Client: The target is a bacterial DUF433 domain-containing protein.

Target sequence: MIDWSSCSAVEQDPARVSGAWLFHGTRVPVAALFENLEDDASVHEFVDWFPGVTLTQARAVLEYAARSAMATA

Starting minibinder: MFERIREMIEAIRRAKDPDEAHRVITKSFRKLRKKKPSEKIKELLQKYHLKLNGARSIEEVREVLDEFERELGELE

Computed backbone of the complex, before any changes:
Amino acid sequence: MIDWSSCSAVEQDPARVSGAWLFHGTRVPVAALFENLEDDASVHEFVDWFPGVTLTQARAVLEYAARSAMATA
Amino acid sequence: MFERIREMIEAIRRAKDPDEAHRVITKSFRKLRKKKPSEKIKELLQKYHLKLNGARSIEEVREVLDEFERELGELE
């Protein structure tokens, strides 16, 4: 499981969306980006369909996930 | 398309709290995006997605949905 706590583009609040990691300033779960990409959406399409999420935030999440995937224990 | 959007609205109305409502919203918009609606419908969806993001209670969600349904009917 990715530890999102060092990603500045996202936030977590136990009182919001069951404590899911959200794009900062929104109620959009980080998971939604990956689900839409899985469905062949571009990052630009995703941010167009999920107002409040910026392209910068979406790209930051992708960069963070890529770094996490390359990490070794 | 209009029927898919109405199905989404009803699913959101059945939510017992804002967390459930938001999960339905996220899942439904993913599905609607895949159906490639007209630009006018897409603009309507974007408007109400933003308003739903701002709703802080289930009562506010329902108020937004009432407005959404009215505007949707005007396009149909």
């Amino acid at each position: 499981m990715i530890d999102w706590s060092s990603c500045s583009a996202v936030e977590q609040d136990p009182a919001r969306v069951s404590g899911a990691w959200l794009f900062h300033g929104t109620r959009v779960p980080v998971a939604a980006l990956f689900e839409n990409l899985e469905d062949d959406a571009s990052v630009h399409e995703f941010v167009d369909w999920f107002p409040g999420v910026t392209l910068t935030q979406a790209r930051a999440v992708l960069e963070y996930a890529a770094r996490s995937a390359m990490a070794t224990a | 398309m209009f029927e898919r959007i109405r199905e989404m609205i009803e699913a959101i109305r059945r939510a017992k709290d804002p967390d459930e409502a938001h999960r339905v919203i996220t899942k439904s918009f993913r599905k609607l995006r895949k159906k490639k609606p007209s630009e006018k419908i897409k603009e309507l969806l974007q408007k109400y997605h933003l308003k739903l993001n701002g709703a802080r209670s289930i009562e506010e969600v329902r108020e937004v949905l009432d407005e959404f349904e009215r505007e949707l009917g005007e396009l149909e």

Consultant: All structures and binding outcomes here are computed predictions, untested by experiment.

Client: The first trial makes p.Arg33Asn, p.Pro37Thr and p.Asn53Gln in the binder. Arg33 bonds to target Asn36 and Asp39 and, like Pro37, touches target Trp49; Asn53 hydrogen-bonds to the target's Pro51 backbone. Is this harmful or helpful to the complex?

Consultant: Harmful, by prediction. No reliable binding arrangement emerges, so the loss cannot be traced to one substitution.

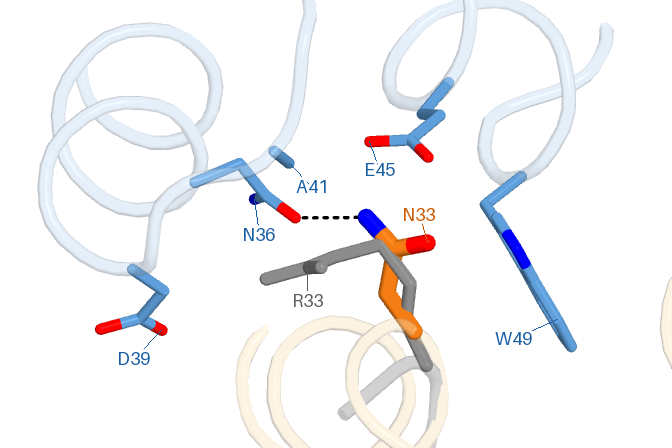
Binder p.Arg33Asn near target Asn36, Asp39 and Trp49, with the old side chain gray, the new one orange and target residues blue. Here and below, any dashes link polar atoms that lie close in one sampled model; the description keeps to bonds found in a majority of the models.

Client: The starting design remains the baseline. Do p.Arg30Lys, p.Leu32Asp and p.Arg33His bring stronger binding? Binder Arg30 forms salt bridges with target Glu35 and Asp39, while Leu32 grazes target Trp49.

Consultant: No, predicted binding weakens greatly, and the binder's placement is uncertain. Shorter replacements for the arginines, plus an added acid, may suit this acidic patch poorly.

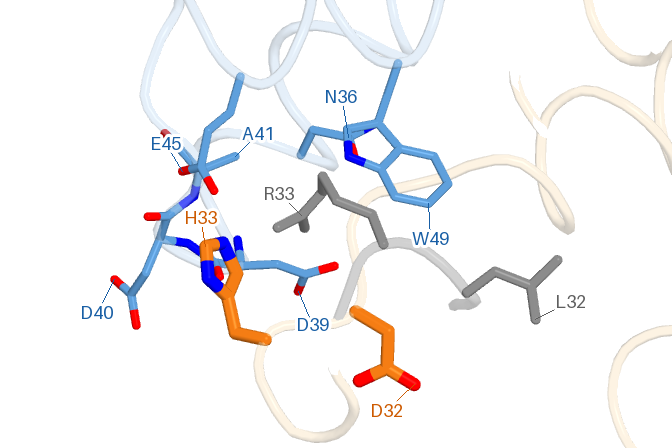
Binder p.Arg33His and p.Leu32Asp, overlaid on the baseline pose, near target Asn36, Asp39 and Trp49.

Client: Binder Asp19 touches target Val17 and bonds to its backbone. Is binding worse or better with p.Asp19Glu and p.Arg30Met?

Consultant: Far worse in the model, with no dependable contacts. Methionine cannot make Arg30's salt bridges, which plausibly contributes.

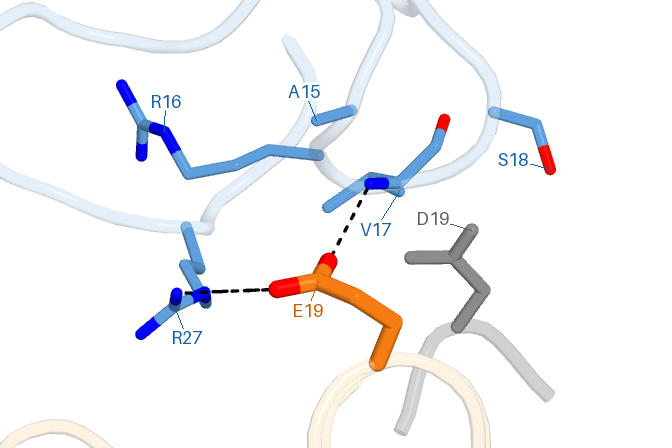
Binder p.Asp19Glu near target Arg16, Val17 and Arg27.

Client: Binder Gln46 hydrogen-bonds to target Asp48, and Leu50 rests against target Pro51. How do p.Leu32Ala, p.Gln46Asp and p.Leu50Thr alter the interaction?

Consultant: The predicted interaction is greatly diminished, and its geometry is unresolved. Aspartate may repel target Asp48, while threonine offers the proline less nonpolar surface.

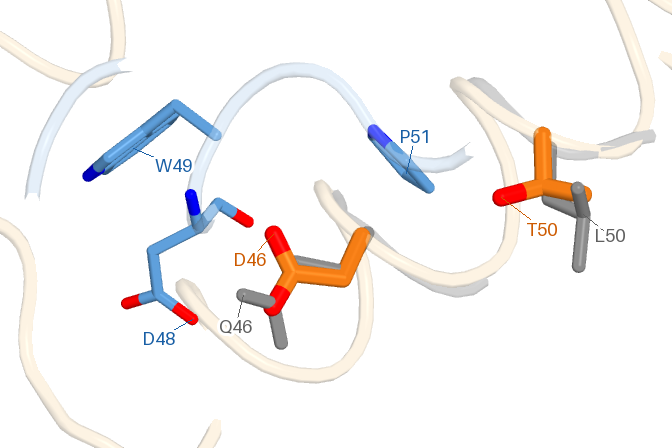
Binder p.Leu50Thr and p.Gln46Asp, overlaid on the baseline pose, near target Asp48, Trp49 and Pro51.

Client: Binder Phe29 lies against target Trp49 and Phe50. Are p.Phe29Arg and p.Arg33Leu harmful or helpful?

Consultant: Very harmful, as modelled, leaving no trustworthy pose. The pair probably puts charge against aromatic rings while removing it beside target Asp39.

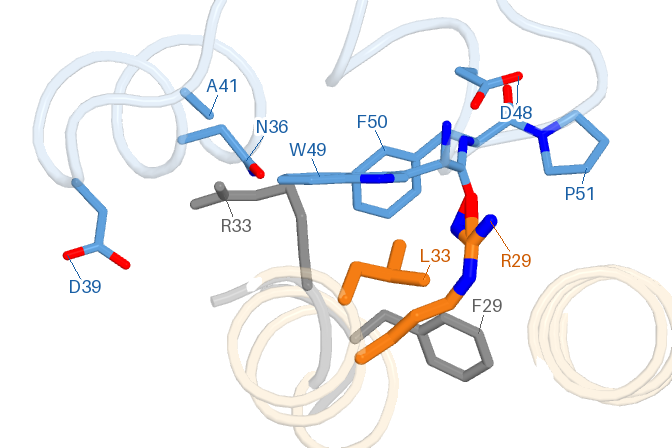
Binder p.Arg33Leu and p.Phe29Arg near target Asp39, Trp49 and Phe50.

Client: Do p.Asp19Ala, p.Phe29Leu and p.Arg33Met, changing helix 2's contacts with target Val17, Phe50 and Asp39, strengthen binding?

Consultant: No, computed binding weakens sharply, without a settled arrangement. Alanine and methionine cannot reproduce the old polar side-chain bonds, a possible cause.

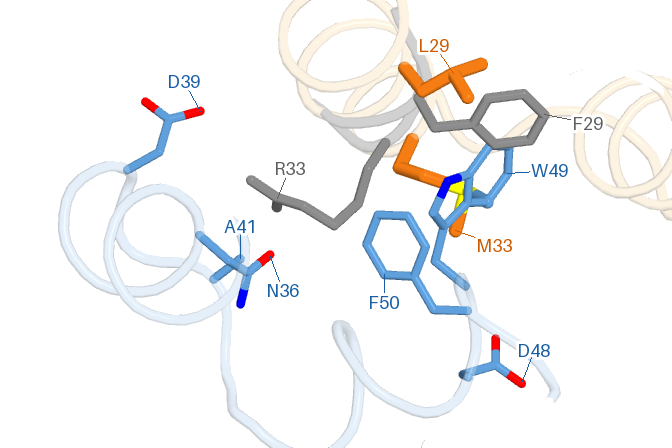
Binder p.Arg33Met and p.Phe29Leu near target Asp39, Trp49 and Phe50.

Client: Binder Lys36, in a loop, skims target Glu45. His49, in helix 3, bonds to the target's Trp49 backbone and touches its Phe50 and Pro51. Is binding worse or better with p.Lys36Arg and p.His49Glu?

Consultant: Worse, by prediction. Arg36 gains a salt bridge to target Glu45, and Glu49 bonds to target Trp49 but leaves Pro51. The binder shifts, losing contacts with target Val17 and Arg27, which may outweigh the gains.

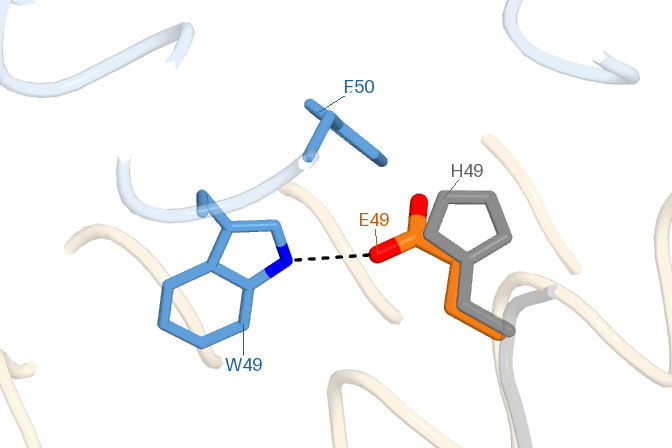
Binder p.His49Glu near target Trp49 and Phe50, with the old binder overlaid on the new pose.

Client: How do p.Gln46Thr and p.Leu50His, at the contacts with target Asp48 and Pro51, alter the interaction?

Consultant: It is diminished in the model, and the placement is unclear. Threonine may be too short to replace glutamine's hydrogen bonds, and histidine may cover the proline less well.

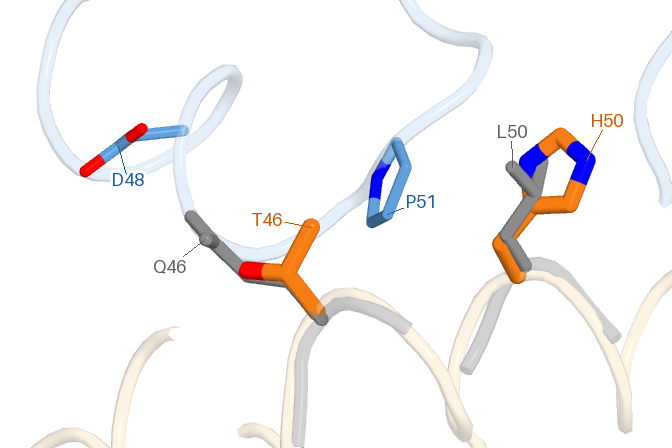
Binder p.Leu50His and p.Gln46Thr, overlaid on the baseline pose, near target Asp48 and Pro51.

Client: Is pairing p.Asp19Glu with p.Phe29Leu, facing target Val17 and the aromatic patch respectively, harmful or helpful?

Consultant: Harmful, as computed. Glu19 adds a salt bridge to target Arg27, and Leu29 keeps the aromatic contacts. However, binder Arg33 loses its salt bridge and His49 its backbone bond and proline contact, possibly costing more.

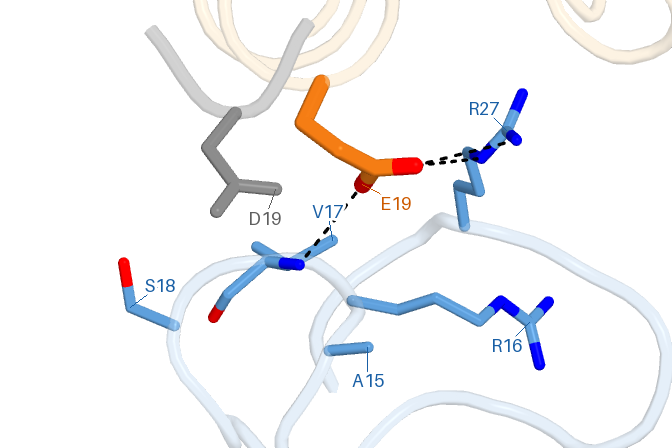
Binder p.Asp19Glu beside target Arg16, Val17 and Arg27.

Client: Do p.Leu32Ile and p.Leu50Asn, replacing the leucines by target Trp49 and Pro51, bring stronger binding than the baseline's?

Consultant: No, predicted binding weakens. Ile32 makes no lasting contact, Asn50 only brushes target Pro51, and binder Asn53 loses its bond there. That proline seems to prefer a nonpolar neighbor.

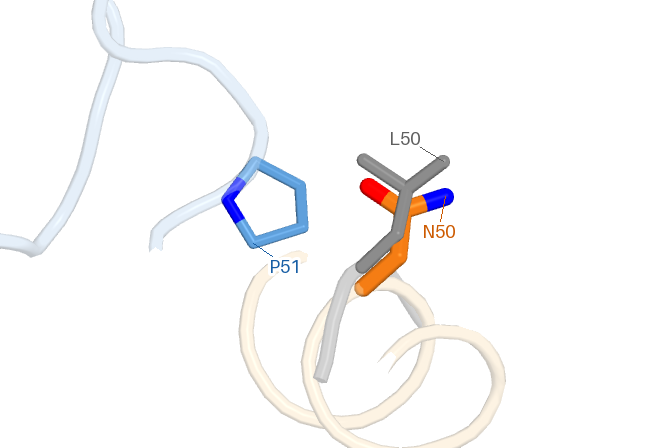
Binder p.Leu50Asn beside target Pro51.

Client: Is binding worse or better with p.Arg30His and p.Leu32Lys, where the baseline meets target Glu35 and Asp39 and grazes Trp49?

Consultant: Much worse, by prediction, with no credible pose. Histidine is shorter than arginine and mostly neutral, so lost salt bridges may contribute.

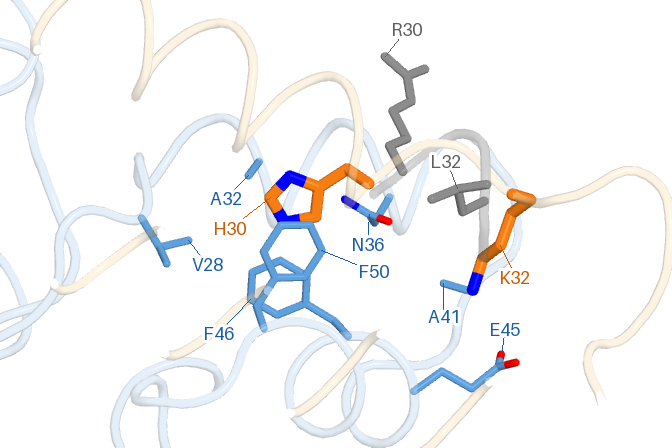
Binder p.Arg30His and p.Leu32Lys, overlaid on the baseline pose, near target Asn36, Glu45 and Phe50.

Client: Binder Arg23 hardly reaches target Ser18, while His49 meets target Trp49, Phe50 and Pro51. How do p.Arg23Gln and p.His49Phe alter the interaction?

Consultant: The predicted interaction is greatly enhanced, and this becomes the baseline. Gln23 touches target Val17 and Pro29 and bonds to the target's Arg27 backbone. Phe49 nestles against target Val28, Phe50 and Pro51, while the backbones of binder Leu52 and Asn53 also bond to Arg27. Fuller nonpolar packing and new hydrogen bonds probably outweigh the lost Arg33 salt bridge and Asn53's former bond, though neither substitution is tested alone.

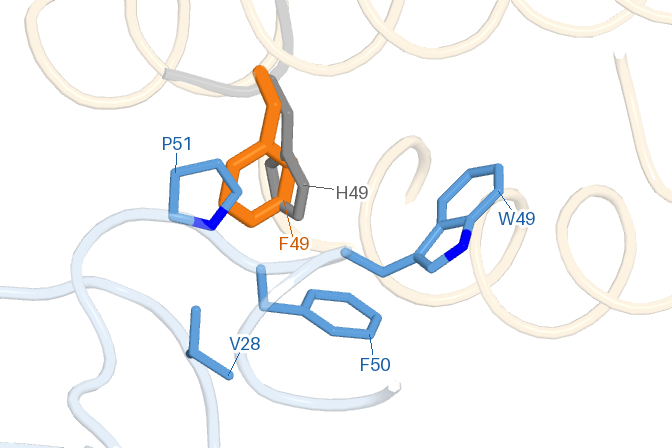
Binder p.His49Phe near target Val28, Trp49, Phe50 and Pro51.

Client: Binder Thr26 touches target Phe50, and Phe29 touches target Trp49 and Phe50. Are p.Thr26Ile and p.Phe29Val harmful or helpful?

Consultant: Harmful in the model, so the baseline stands. Ile26 adds target Val28 and Val29 keeps both aromatic partners, but binder Leu32 leaves target Trp49, and Arg33 trades its bond to target Asn36 for the Asp39 backbone. These contacts do not clearly explain the decline.

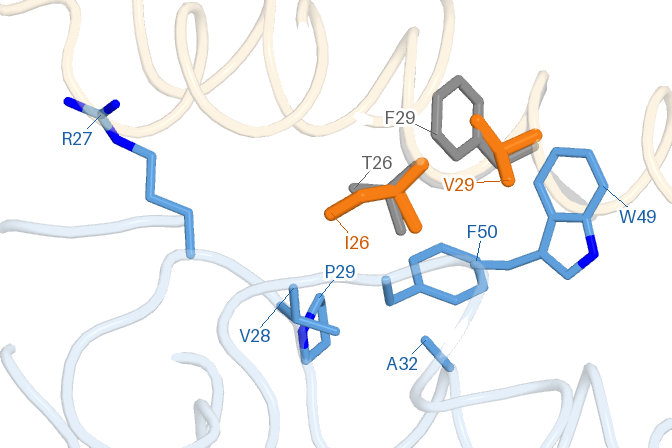
Binder p.Thr26Ile and p.Phe29Val near target Val28, Trp49 and Phe50.

Client: Binder Arg30 and Gln46 still engage the target's acids, and Ala55's backbone bonds to target Arg27. Do p.Arg30Tyr, p.Gln46Phe and p.Ala55Ile strengthen binding?

Consultant: No, modelled binding weakens greatly. Tyr30 touches target Asn36 and Asp39 without salt bridges, Phe46 touches target Trp49 and Pro51 without bonding to Asp48, and Ile55 scarcely meets Arg27. Bulk apparently cannot replace those polar bonds.

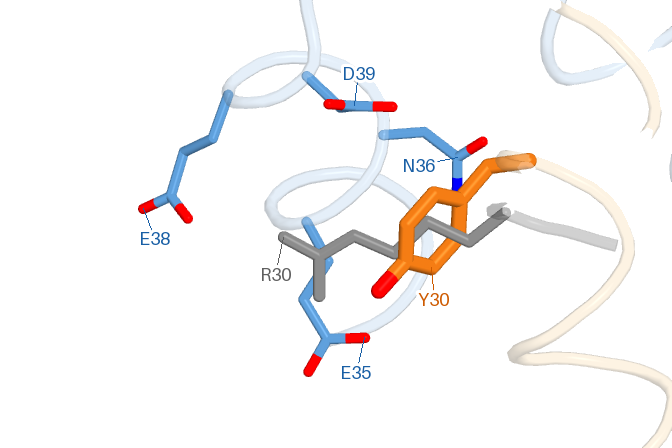
Binder p.Arg30Tyr near target Glu35, Asn36 and Asp39.

Client: Binder Phe29 covers the aromatic patch, and Asn53 bonds to target Arg27. Is binding worse or better with p.Phe29Val and p.Asn53Asp?

Consultant: Better, by prediction, and both join the baseline. Val29 retains the aromatic contacts. Asp53 keeps the Arg27 bonds and adds contact with target Thr26, while binder His22 gains a bond to the Arg27 backbone. Negative charge near that arginine may help, although no salt bridge from Asp53 appears.

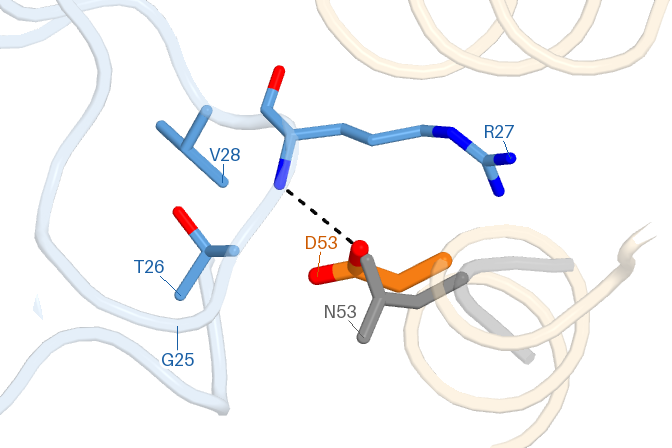
Binder p.Asn53Asp near target Thr26 and Arg27.

Client: Binder Ile5, in helix 1, has no stable target contact; His22 meets target Arg27 and Val28; binder Thr26 touches target Phe50. How do p.Ile5Val, p.His22Ala and p.Thr26Ile alter the interaction?

Consultant: The computed interaction is enhanced, and all three are kept. Val5 stays off the interface, Ala22 touches Arg27 without histidine's hydrogen bond, and Ile26 spans target Val28 and Phe50. Ile26 with Val29 loses in the earlier trial, so context seems to matter; perhaps the smaller Ala22 makes room for isoleucine.

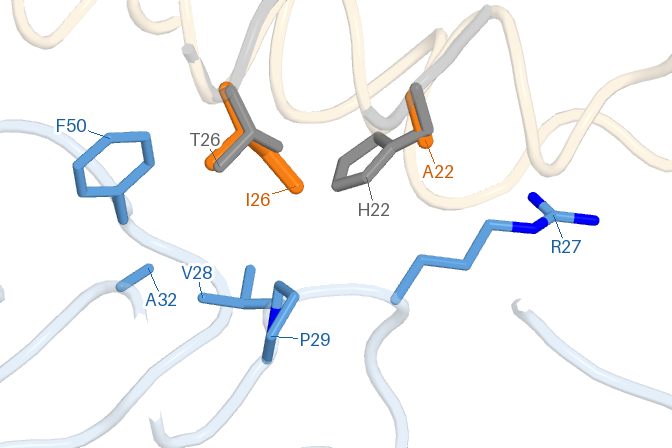
Binder p.Thr26Ile and p.His22Ala near target Arg27, Val28 and Phe50.

Client: Which design is best overall?

Consultant: This last one, with a confidently modelled interface and far better predicted binding than the start. It carries p.Ile5Val, p.His22Ala, p.Arg23Gln, p.Thr26Ile, p.Phe29Val, p.His49Phe and p.Asn53Asp.

Final sequence: MFERVREMIEAIRRAKDPDEAAQVIIKSVRKLRKKKPSEKIKELLQKYFLKLDGARSIEEVREVLDEFERELGELE

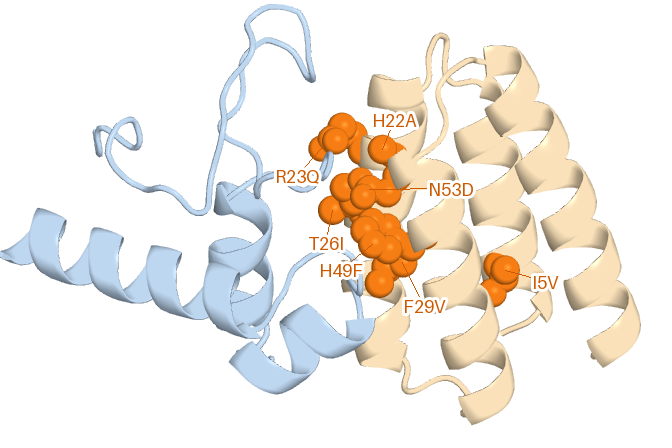
The whole final complex, with the target pale blue, the binder pale orange and side chains that differ from the start as orange spheres.

Client: What does this target want from a binder?

Consultant: The predictions favor nonpolar cover for target Val28, Trp49, Phe50 and Pro51, supplied by binder Ile26, Val29, Pro37, Leu45 and Phe49. Around it, they favor positive side chains facing acids: binder Arg30, Arg33 and Lys34 near target Glu35 and Asp39, and Lys42 at target Asp48, where Gln46 adds hydrogen bonds. Against the target loops bearing Val17 and Arg27, they favor polar Asp19, Gln23 and Asp53, with small alanines at binder positions 22 and 55.

They disfavor replacing binder Arg30, Arg33 or Gln46, putting charge at positions 29, 32 or 49, and making position 50 polar. Every trial combines substitutions, so these preferences are inferred from combinations and may change with the neighboring residues.